# Reshaping a minibinder for a Roseisolibacter DUF2203 protein

Trp39 puts a broad aromatic ring on a helical face of our target, a DUF2203 domain-containing protein from Roseisolibacter. Around it lie the greasy Val43 and Ile46, along with charged residues such as Arg44 and Glu47.

Target sequence: MSRLEPAVPETLYTVDRANRTLPYVRRIAEDLVRDYARWRARVRAIEVAGSGARTPLPAETQRRLQRETQELASDIQASLGELAAIGVECKSLDEGLIDFPALIDGAPAYLCWKVGETTVDWWHRRDAGFGGRQPIEGAIVTAPVAASATMSGGPA

Starting binder: MSLFDKLYKESEEAFKKSKSKKEFLKKLKELFKKYRKKLEERLEKAIEENEDLTEEQLEKLFGTFITFEKAMFMQFLINMNKWEYYKRR

Co-folded model of the target and the binder:
């Protein structure tokens, strides 16, 4: 084990833990979808406005749009960081696709959720992605094997 | 259609055509180079066509270049995350 880069245990989720975490994750995912759409629109607007040296926009207006674009990018990065801090991944910013690392039938997998879905009801293999998602009903979600590697913050 | 829209569409095509993460990454890097070069060509052309660009016009041109370059890098990072979610079986 290296003291310079200690291993950080992967956070593993059960269905119950994922659903308990979902109100927090939903807010972040909805912000991500909204901010990404706004950011893309701003980048297009700046490119169009700046296409020629003779474009009529005042320089101060263009600087403001550029600052707003940078702020949206910073907000997106911060939201992704919040998810990462709890071991959750956003895999698609345009659809709001969220993966919770898990063990299904003893093998590494993802519980997955999409903005607009009420609860965490799906899983997929790590090599399959959204297109290979299956209902959790009929699968065995295994408790985390590395629970001793982290300090528990609350009651089970 | 803006250069950013074209970059986005070509990234979607690269996603569909790629058979591995490594291949996808290589295609995204080539797209980044392609569109950065197109922006540089726009900047060079604007400077060459206008000997006495105002400070305002120069600020607009360079500001656009910087903003687009940052947007391409951010889109690159987003696309890599997308690969892991939609990768082929």
């Amino acid at each position: 084990m290296s003291r310079l880069e200690p291993a950080v245990p992967e956070t593993l989720y059960t269905v119950d833990r994922a659903n308990r975490t979902l109100p927090y994750v939903r807010r972040i995912a909805e912000d991500l979808v909204r901010d990404y759409a706004r950011w893309r629109a701003r980048v297009r607007a700046i490119e169009v406005a700046g296409s020629g040296a003779r474009t009529p926009l005042p320089a101060e207006t263009q600087r403001r749009l550029q600052r707003e674009t940078q702020e949206l990018a910073s907000d997106i990065q911060a939201s992704l960081g919040e998810l990462a801090a709890i071991g959750v991944e956003c895999k698609s910013l345009d659809e709001g696709l969220i993966d919770f690392p898990a063990l299904i039938d003893g093998a590494p997998a993802y519980l997955c959720w999409k903005v607009g879905e009420t609860t965490v009801d799906w899983w997929h293999r790590r090599d399959a992605g959204f297109g290979g998602r299956q209902p959790i009903e009929g699968a065995i979600v295994t408790a985390p094997v590395a629970a001793s590697a982290t300090m528990s913050g609350g009651p089970a | 259609m803006s250069l950013f829209d074209k970059l986005y569409k070509e990234s979607e095509e690269a996603f569909k055509k790629s058979k591995s993460k490594k291949e996808f990454l290589k295609k995204l890097k080539e797209l980044f180079k392609k569109y950065r070069k197109k922006l540089e060509e726009r900047l060079e052309k604007a400077i060459e066509e206008n000997e006495d660009l105002t400070e305002e016009q120069l600020e607009k041109l360079f500001g656009t270049f910087i903003t687009f370059e940052k947007a391409m890098f951010m889109q690159f990072l987003i696309n890599m995350n997308k690969w892991e979610y939609y990768k082929r079986r």

This 89-residue minibinder has three helices and meets the target mostly through the first and third. Each step mutates the best design so far and is compared with it. All structures and outcomes here are computed, and no affinity has been measured.

## Step 1: S2P and M74L

The binder's Ser2 hydrogen-bonds to the target's Glu47, while Met74, on the third helix, rests against Trp39, Ala73 and Ile76. Per the model, these mutations probably boost affinity, and both are kept.

Pro2 still touches Glu47, without the hydrogen bond, and Leu74 keeps Trp39 and Ala73. Leucine may fill this hydrophobic spot with less flexibility than methionine, but either mutation could be responsible.

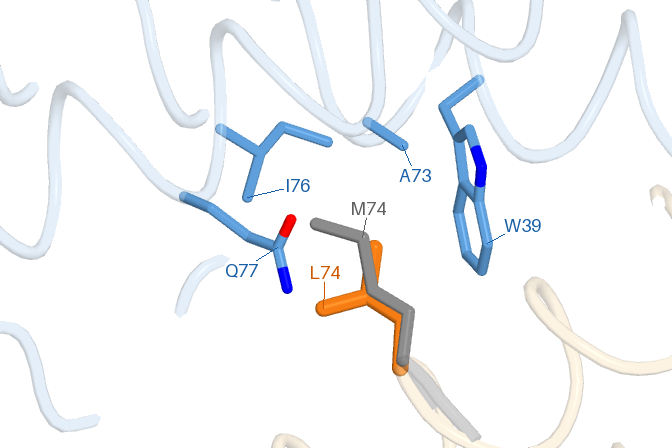
M74L beside the target's Trp39, Ala73, Ile76 and Gln77, with the old side chain gray, the new one orange and target residues blue. Each close-up shows one of several predicted models, with close polar atoms joined by dashes; a bond that most other predictions lack is treated as absent in the text.

## Step 2: R42Q

Arg42, on the binder's second helix, forms a salt bridge with the target's Glu47. Should R42Q be made, recognition is predicted to deteriorate, so Arg42 stays.

Gln42 makes no lasting contact with the target. Shorter and uncharged, it probably cannot replace arginine as a partner for the carboxylate.

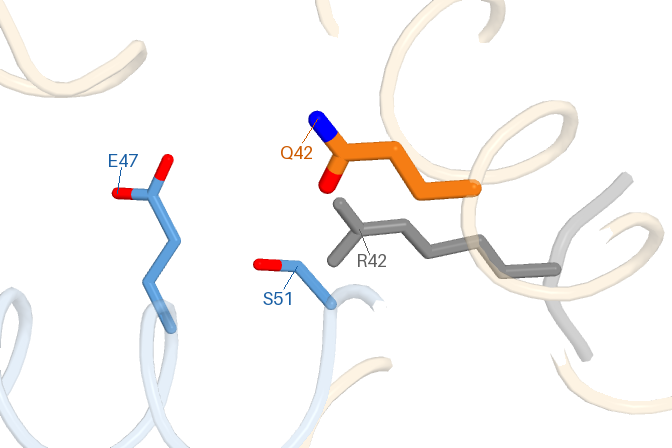
R42Q with the target's Glu47 and Ser51.

## Step 3: K60Y and L74D

On the binder's third helix, Lys60 lies against the target's Ala59 and Gln62, and Leu74 against Trp39 and Ala73. Introducing this pair is expected to lower binding, and it is dropped.

The binder shifts. Tyr60 reaches Pro56 and hydrogen-bonds to the Leu57 backbone, while Asp74 loses Trp39. A charge in a hydrophobic patch is a plausible cost, though the bulky tyrosine may contribute.

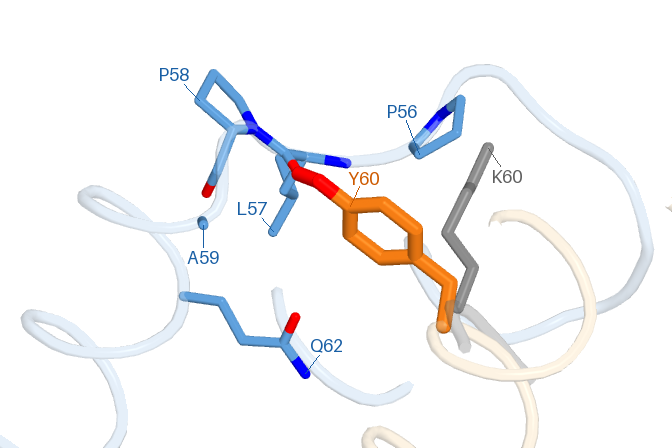
K60Y near target residues Pro56, Leu57, Ala59 and Gln62, with the old binder laid onto the new pose.

## Step 4: K60V and F73L

The binder's Lys60 touches the target's Ala59 and Gln62, while Phe73 has no regular target contact. Introduced together, the mutations improve the computed affinity, and both carry forward.

Val60 keeps those neighbors and adds a backbone hydrogen bond to Gln66. A compact side chain may let the helices settle together, although Leu73, still out of contact, could help through the binder's fold.

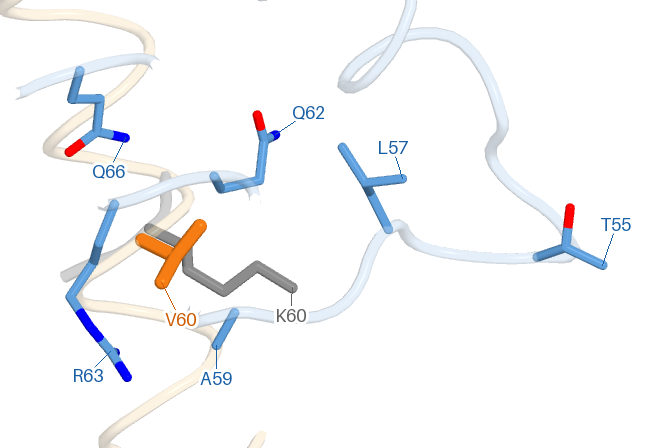
K60V among the target's Ala59, Gln62, Arg63 and Gln66.

## Step 5: T64N

The binder's Thr64 sits against the target's Ile46 and hydrogen-bonds to Gln66. With T64N, predicted binding moves upward, making this the best design so far.

Asn64 preserves those contacts and adds a hydrogen bond to Gln62. Its amide can both donate and accept, which likely suits a position between glutamines.

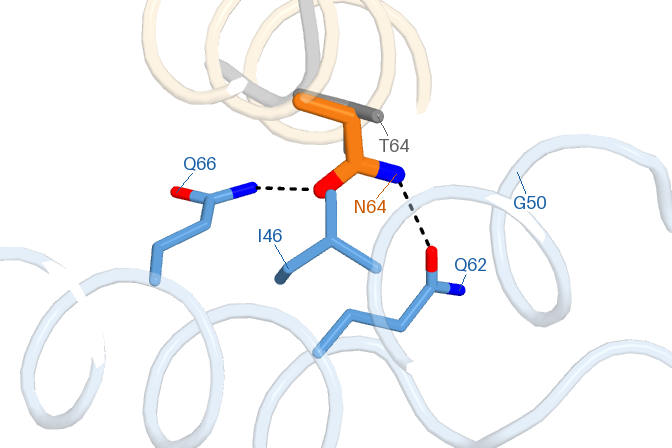
T64N with the target's Ile46, Gly50, Gln62 and Gln66.

## Step 6: G63H and R89W

The binder's Gly63 only grazes the target's Gln66, and its terminal Arg89 brushes Ala128. Per the model, this pair probably lowers affinity sharply, and it is discarded.

His63 and Trp89 make only glancing contact, with Gln66 and Pro9 respectively, and Val60 loses its backbone hydrogen bond to Gln66. Histidine may crowd the helices where glycine left room, but its effect cannot be separated from the tryptophan's.

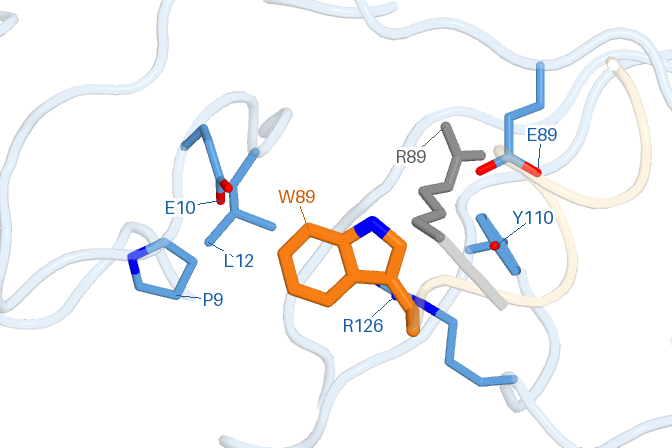
R89W near target residues Pro9, Glu89, Tyr110 and Arg126, with the old binder laid onto the new pose.

## Step 7: N64P and K82R

The binder's Asn64 touches the target's Ile46 and hydrogen-bonds to Gln62 and Gln66, while Lys82 skims Lys91. Should both be replaced, modelled recognition deteriorates, so neither mutation is kept.

The binder moves, and Pro64 lies against Ile46, Gly50 and Gln62 without asparagine's hydrogen bonds. Proline also tends to distort helices, making it a likelier cause than Arg82, which still only skims Lys91.

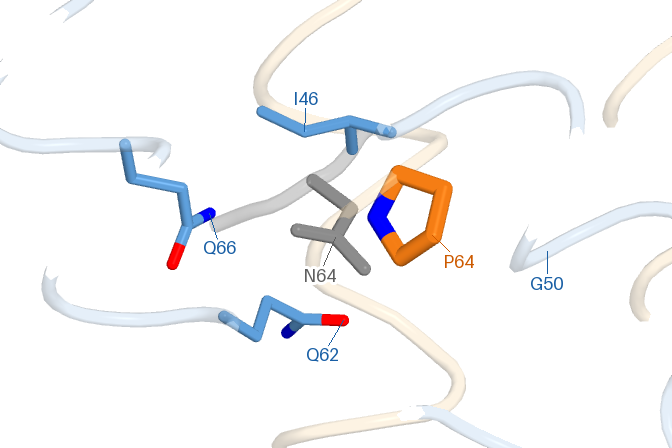
N64P with the target's Ile46, Gly50, Gln62 and Gln66.

## Step 8: F68Y

Phe68, midway along the binder's third helix, leans on the target's Val43 and Glu47. Introducing F68Y should leave predicted binding about intact, and Phe68 remains.

Tyr68 touches the same residues, and its hydroxyl apparently finds nothing useful to do.

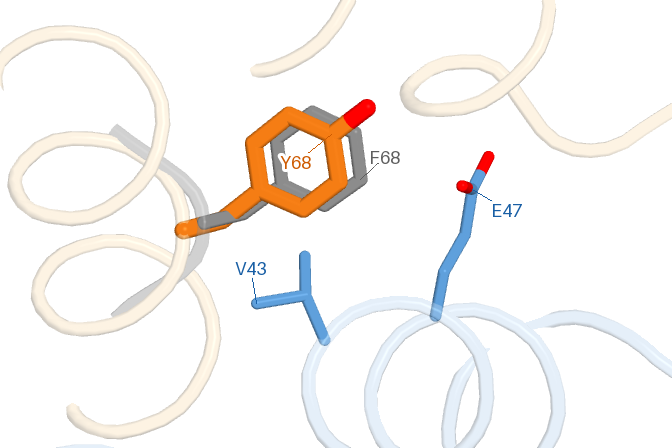
F68Y beside the target's Val43 and Glu47.

## Step 9: N81F

Asn81, late in the binder's third helix, lightly touches the target's Lys91. Introduced into the binder, N81F compromises the computed affinity and is set aside.

Phe81 merely brushes Leu80. The large ring may be left exposed with no pocket to fill, though such faint contacts explain little.

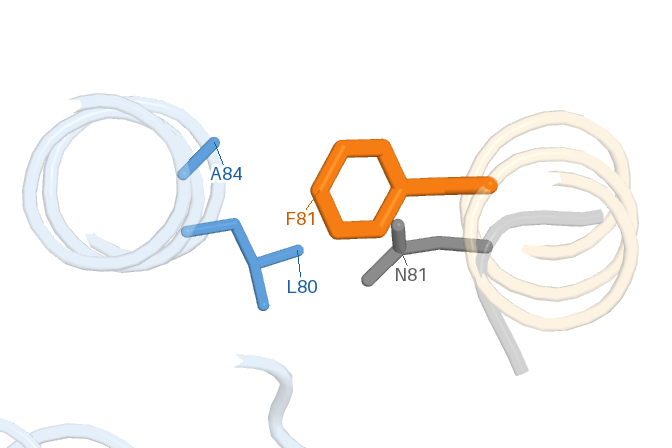
N81F near the target's Leu80 and Ala84, with the old binder laid onto the new pose.

## Step 10: S11L, S20N and F68L

The binder's Ser11, in the first helix, and Ser20, in a loop, do not engage the target, while Phe68 touches Val43 and Glu47. Predicted binding moves upward, and all three mutations carry forward.

Leu68 trades Val43 for Ile46 and keeps Glu47, perhaps fitting more comfortably than a flat ring. Leu11 and Asn20 remain off the interface but might stabilize the binder, so the credit cannot be assigned.

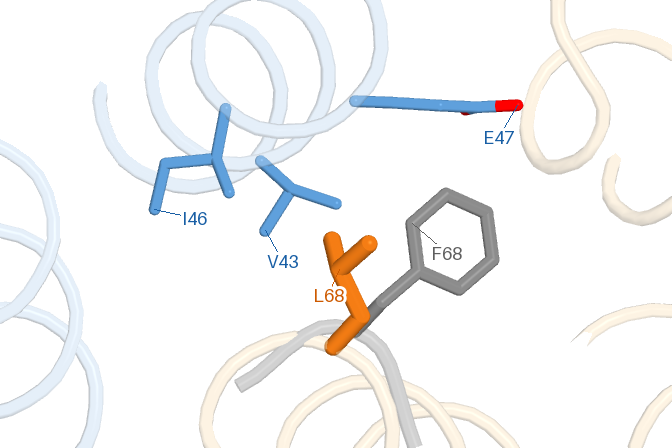
F68L with the target's Val43, Ile46 and Glu47.

## Step 11: E69L

Glu69, on the binder's third helix, has no persistent target contact. Per the model, E69L probably does little to affinity, and it is not adopted.

Leu69 makes no contact either, which may be why losing the charge hardly matters.

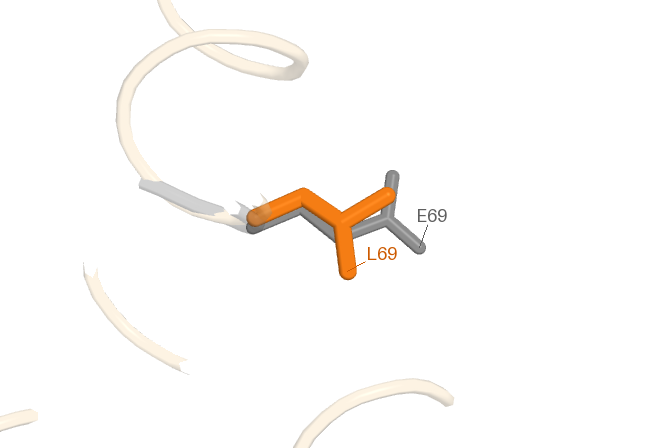
E69L, with no target residue close enough to be drawn.

## Step 12: E13K, N81V and E84N

In the best design so far, Glu13 on the first helix and Asn81 and Glu84 on the third all lack stable target contacts. Should these mutations be made, recognition is expected to deteriorate, so they are dropped.

The replacements also stay off the target, and the binder's Gln75 loses touch with Trp39. Altered charge or helix stability could be involved, but the contacts give no clear explanation.

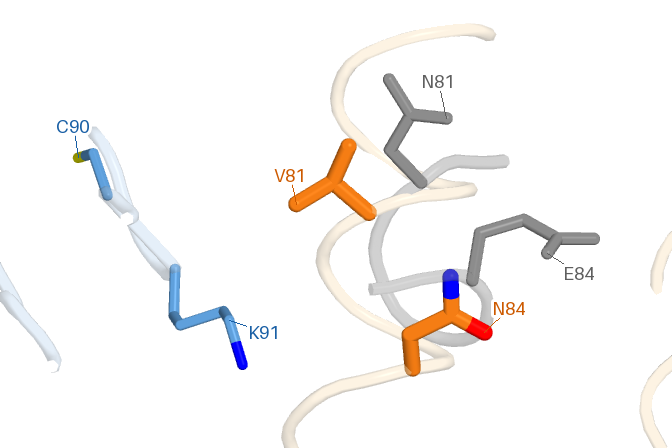
E84N and N81V near the target's Cys90 and Lys91, with the old binder laid onto the new pose.

## Step 13: I66S and N81V

Neither Ile66 nor Asn81, both on the binder's third helix, holds a contact with the target. Introducing this pair greatly lowers predicted binding, and it is rejected.

The model can no longer place the binder reliably. Ile66 may support the binder's hydrophobic core, which a small polar serine would weaken. However, N81V also appeared in the previous step's decline and may share the blame.

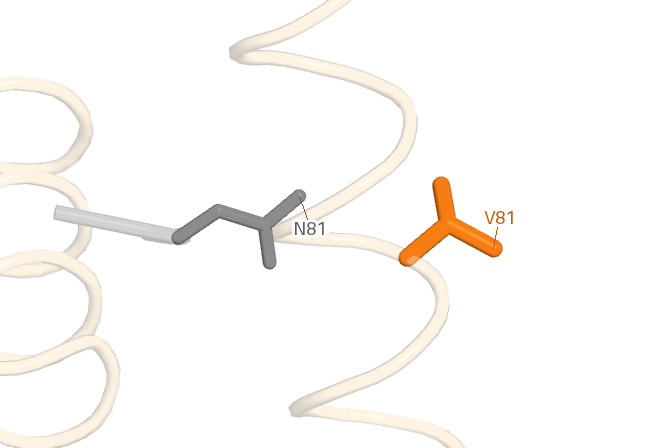
N81V, with the variant laid onto the earlier design's pose and no target residue close enough to be drawn.

## Step 14: I78M and K82V

The binder's Ile78 nestles against the target's Tyr36 and Leu93, while Lys82 grazes Lys91. With both mutations introduced, computed affinity is roughly conserved, and neither is kept.

Met78 additionally reaches Trp39 and Leu80, and Val82 settles against Lys91. The wider contact may be offset by methionine's flexibility or valine's weaker preference for helices.

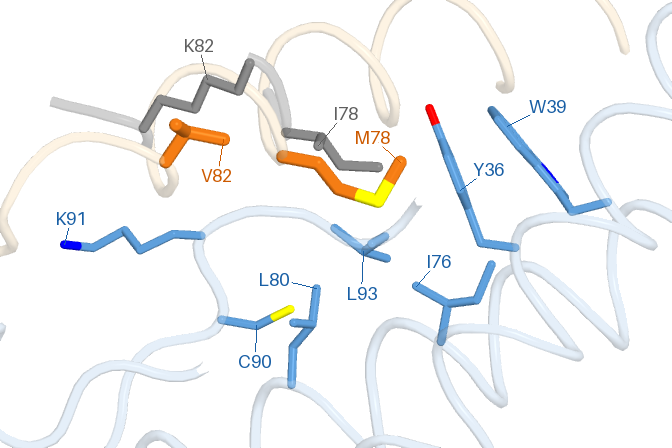
I78M and K82V among the target's Tyr36, Trp39, Leu80, Lys91 and Leu93.

## Step 15: M1S and R88G

At the binder's ends, Met1 stays clear of the target and Arg88 lies against Arg126. Predicted binding shows no real movement, so the best design so far stands.

Ser1 remains free, and Gly88 only just reaches Arg126. These loose ends probably contribute little.

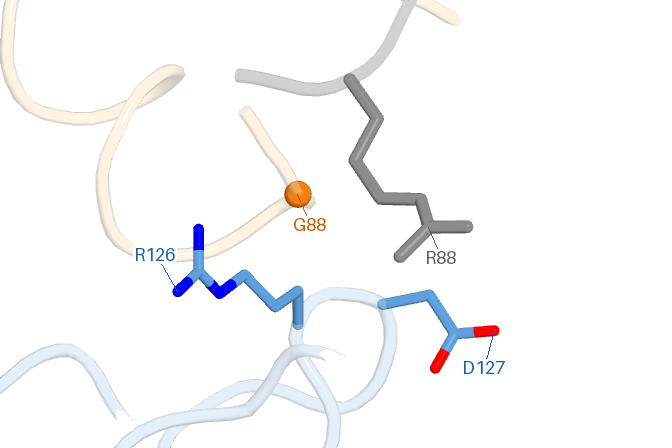
R88G near the target's Arg126 and Asp127, with the old binder laid onto the new pose.

## Step 16: E56N, V60N and Q75E

The binder's Glu56 touches the target's Ala59 and forms a salt bridge with Arg63. Val60 contacts Ala59, Gln62 and Gln66, and Gln75 hydrogen-bonds to Tyr36 and touches Trp39. Per the model, this trio probably lowers affinity, and it is not retained.

Asn56 loses the salt bridge, Asn60 keeps valine's contacts, and Glu75 gains a salt bridge with Arg40. That gain may not repay the lost bridge or a charge beside Trp39, but no mutation is isolated.

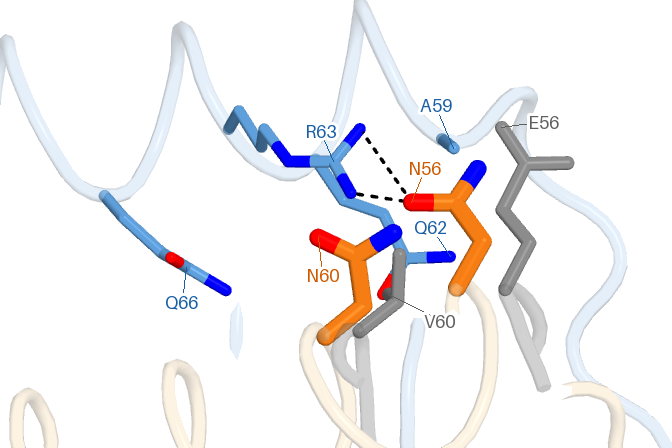
V60N and E56N with the target's Ala59, Gln62, Arg63 and Gln66.

## The resulting design

The overall best comes from step 10 and carries S2P, S11L, S20N, K60V, T64N, F68L, F73L and M74L. Its interface is confidently modelled, and its predicted binding is far better than the starting design's.

Final sequence: MPLFDKLYKELEEAFKKSKNKKEFLKKLKELFKKYRKKLEERLEKAIEENEDLTEEQLEVLFGNFITLEKAMLLQFLINMNKWEYYKRR

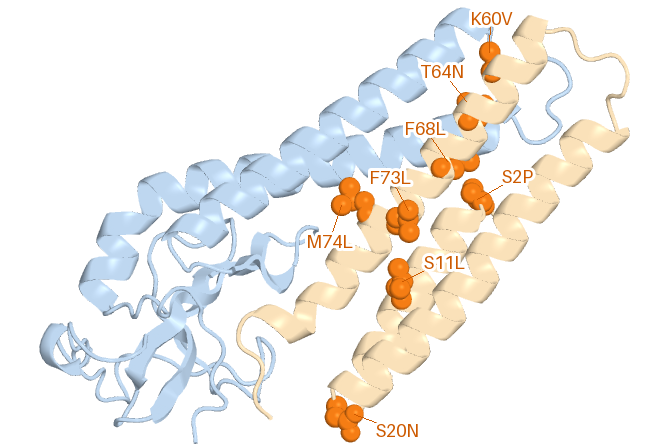
The final complex, with the target pale blue, the binder pale orange and side chains that differ from the start as orange spheres.

## What this target wants

The predictions favor a nonpolar stripe along the binder's third helix. Leu68 meets the target's Ile46, Ala71 and Leu74 cover Trp39, and Ile78 lies against Tyr36 and Leu93. Further back, they favor compact Val60 and an amide at 64 that hydrogen-bonds to the target's Gln62 and Gln66.

Complementary charges border this stripe: the binder's Arg42 pairs with Glu47, Asp5 with Arg44, and Glu56 with Arg63. The evidence is cleanest for Arg42 and Asn64, each tested alone.

The predictions argue against losing Arg42 or putting phenylalanine at 81. More tentatively, since these came in combinations, they disfavor aspartate at 74, proline at 64, bulk at 60 or 63, serine at 66 and valine at 81. Extra contacts alone do not reliably improve modelled binding, and residues away from the target may still matter to the fold.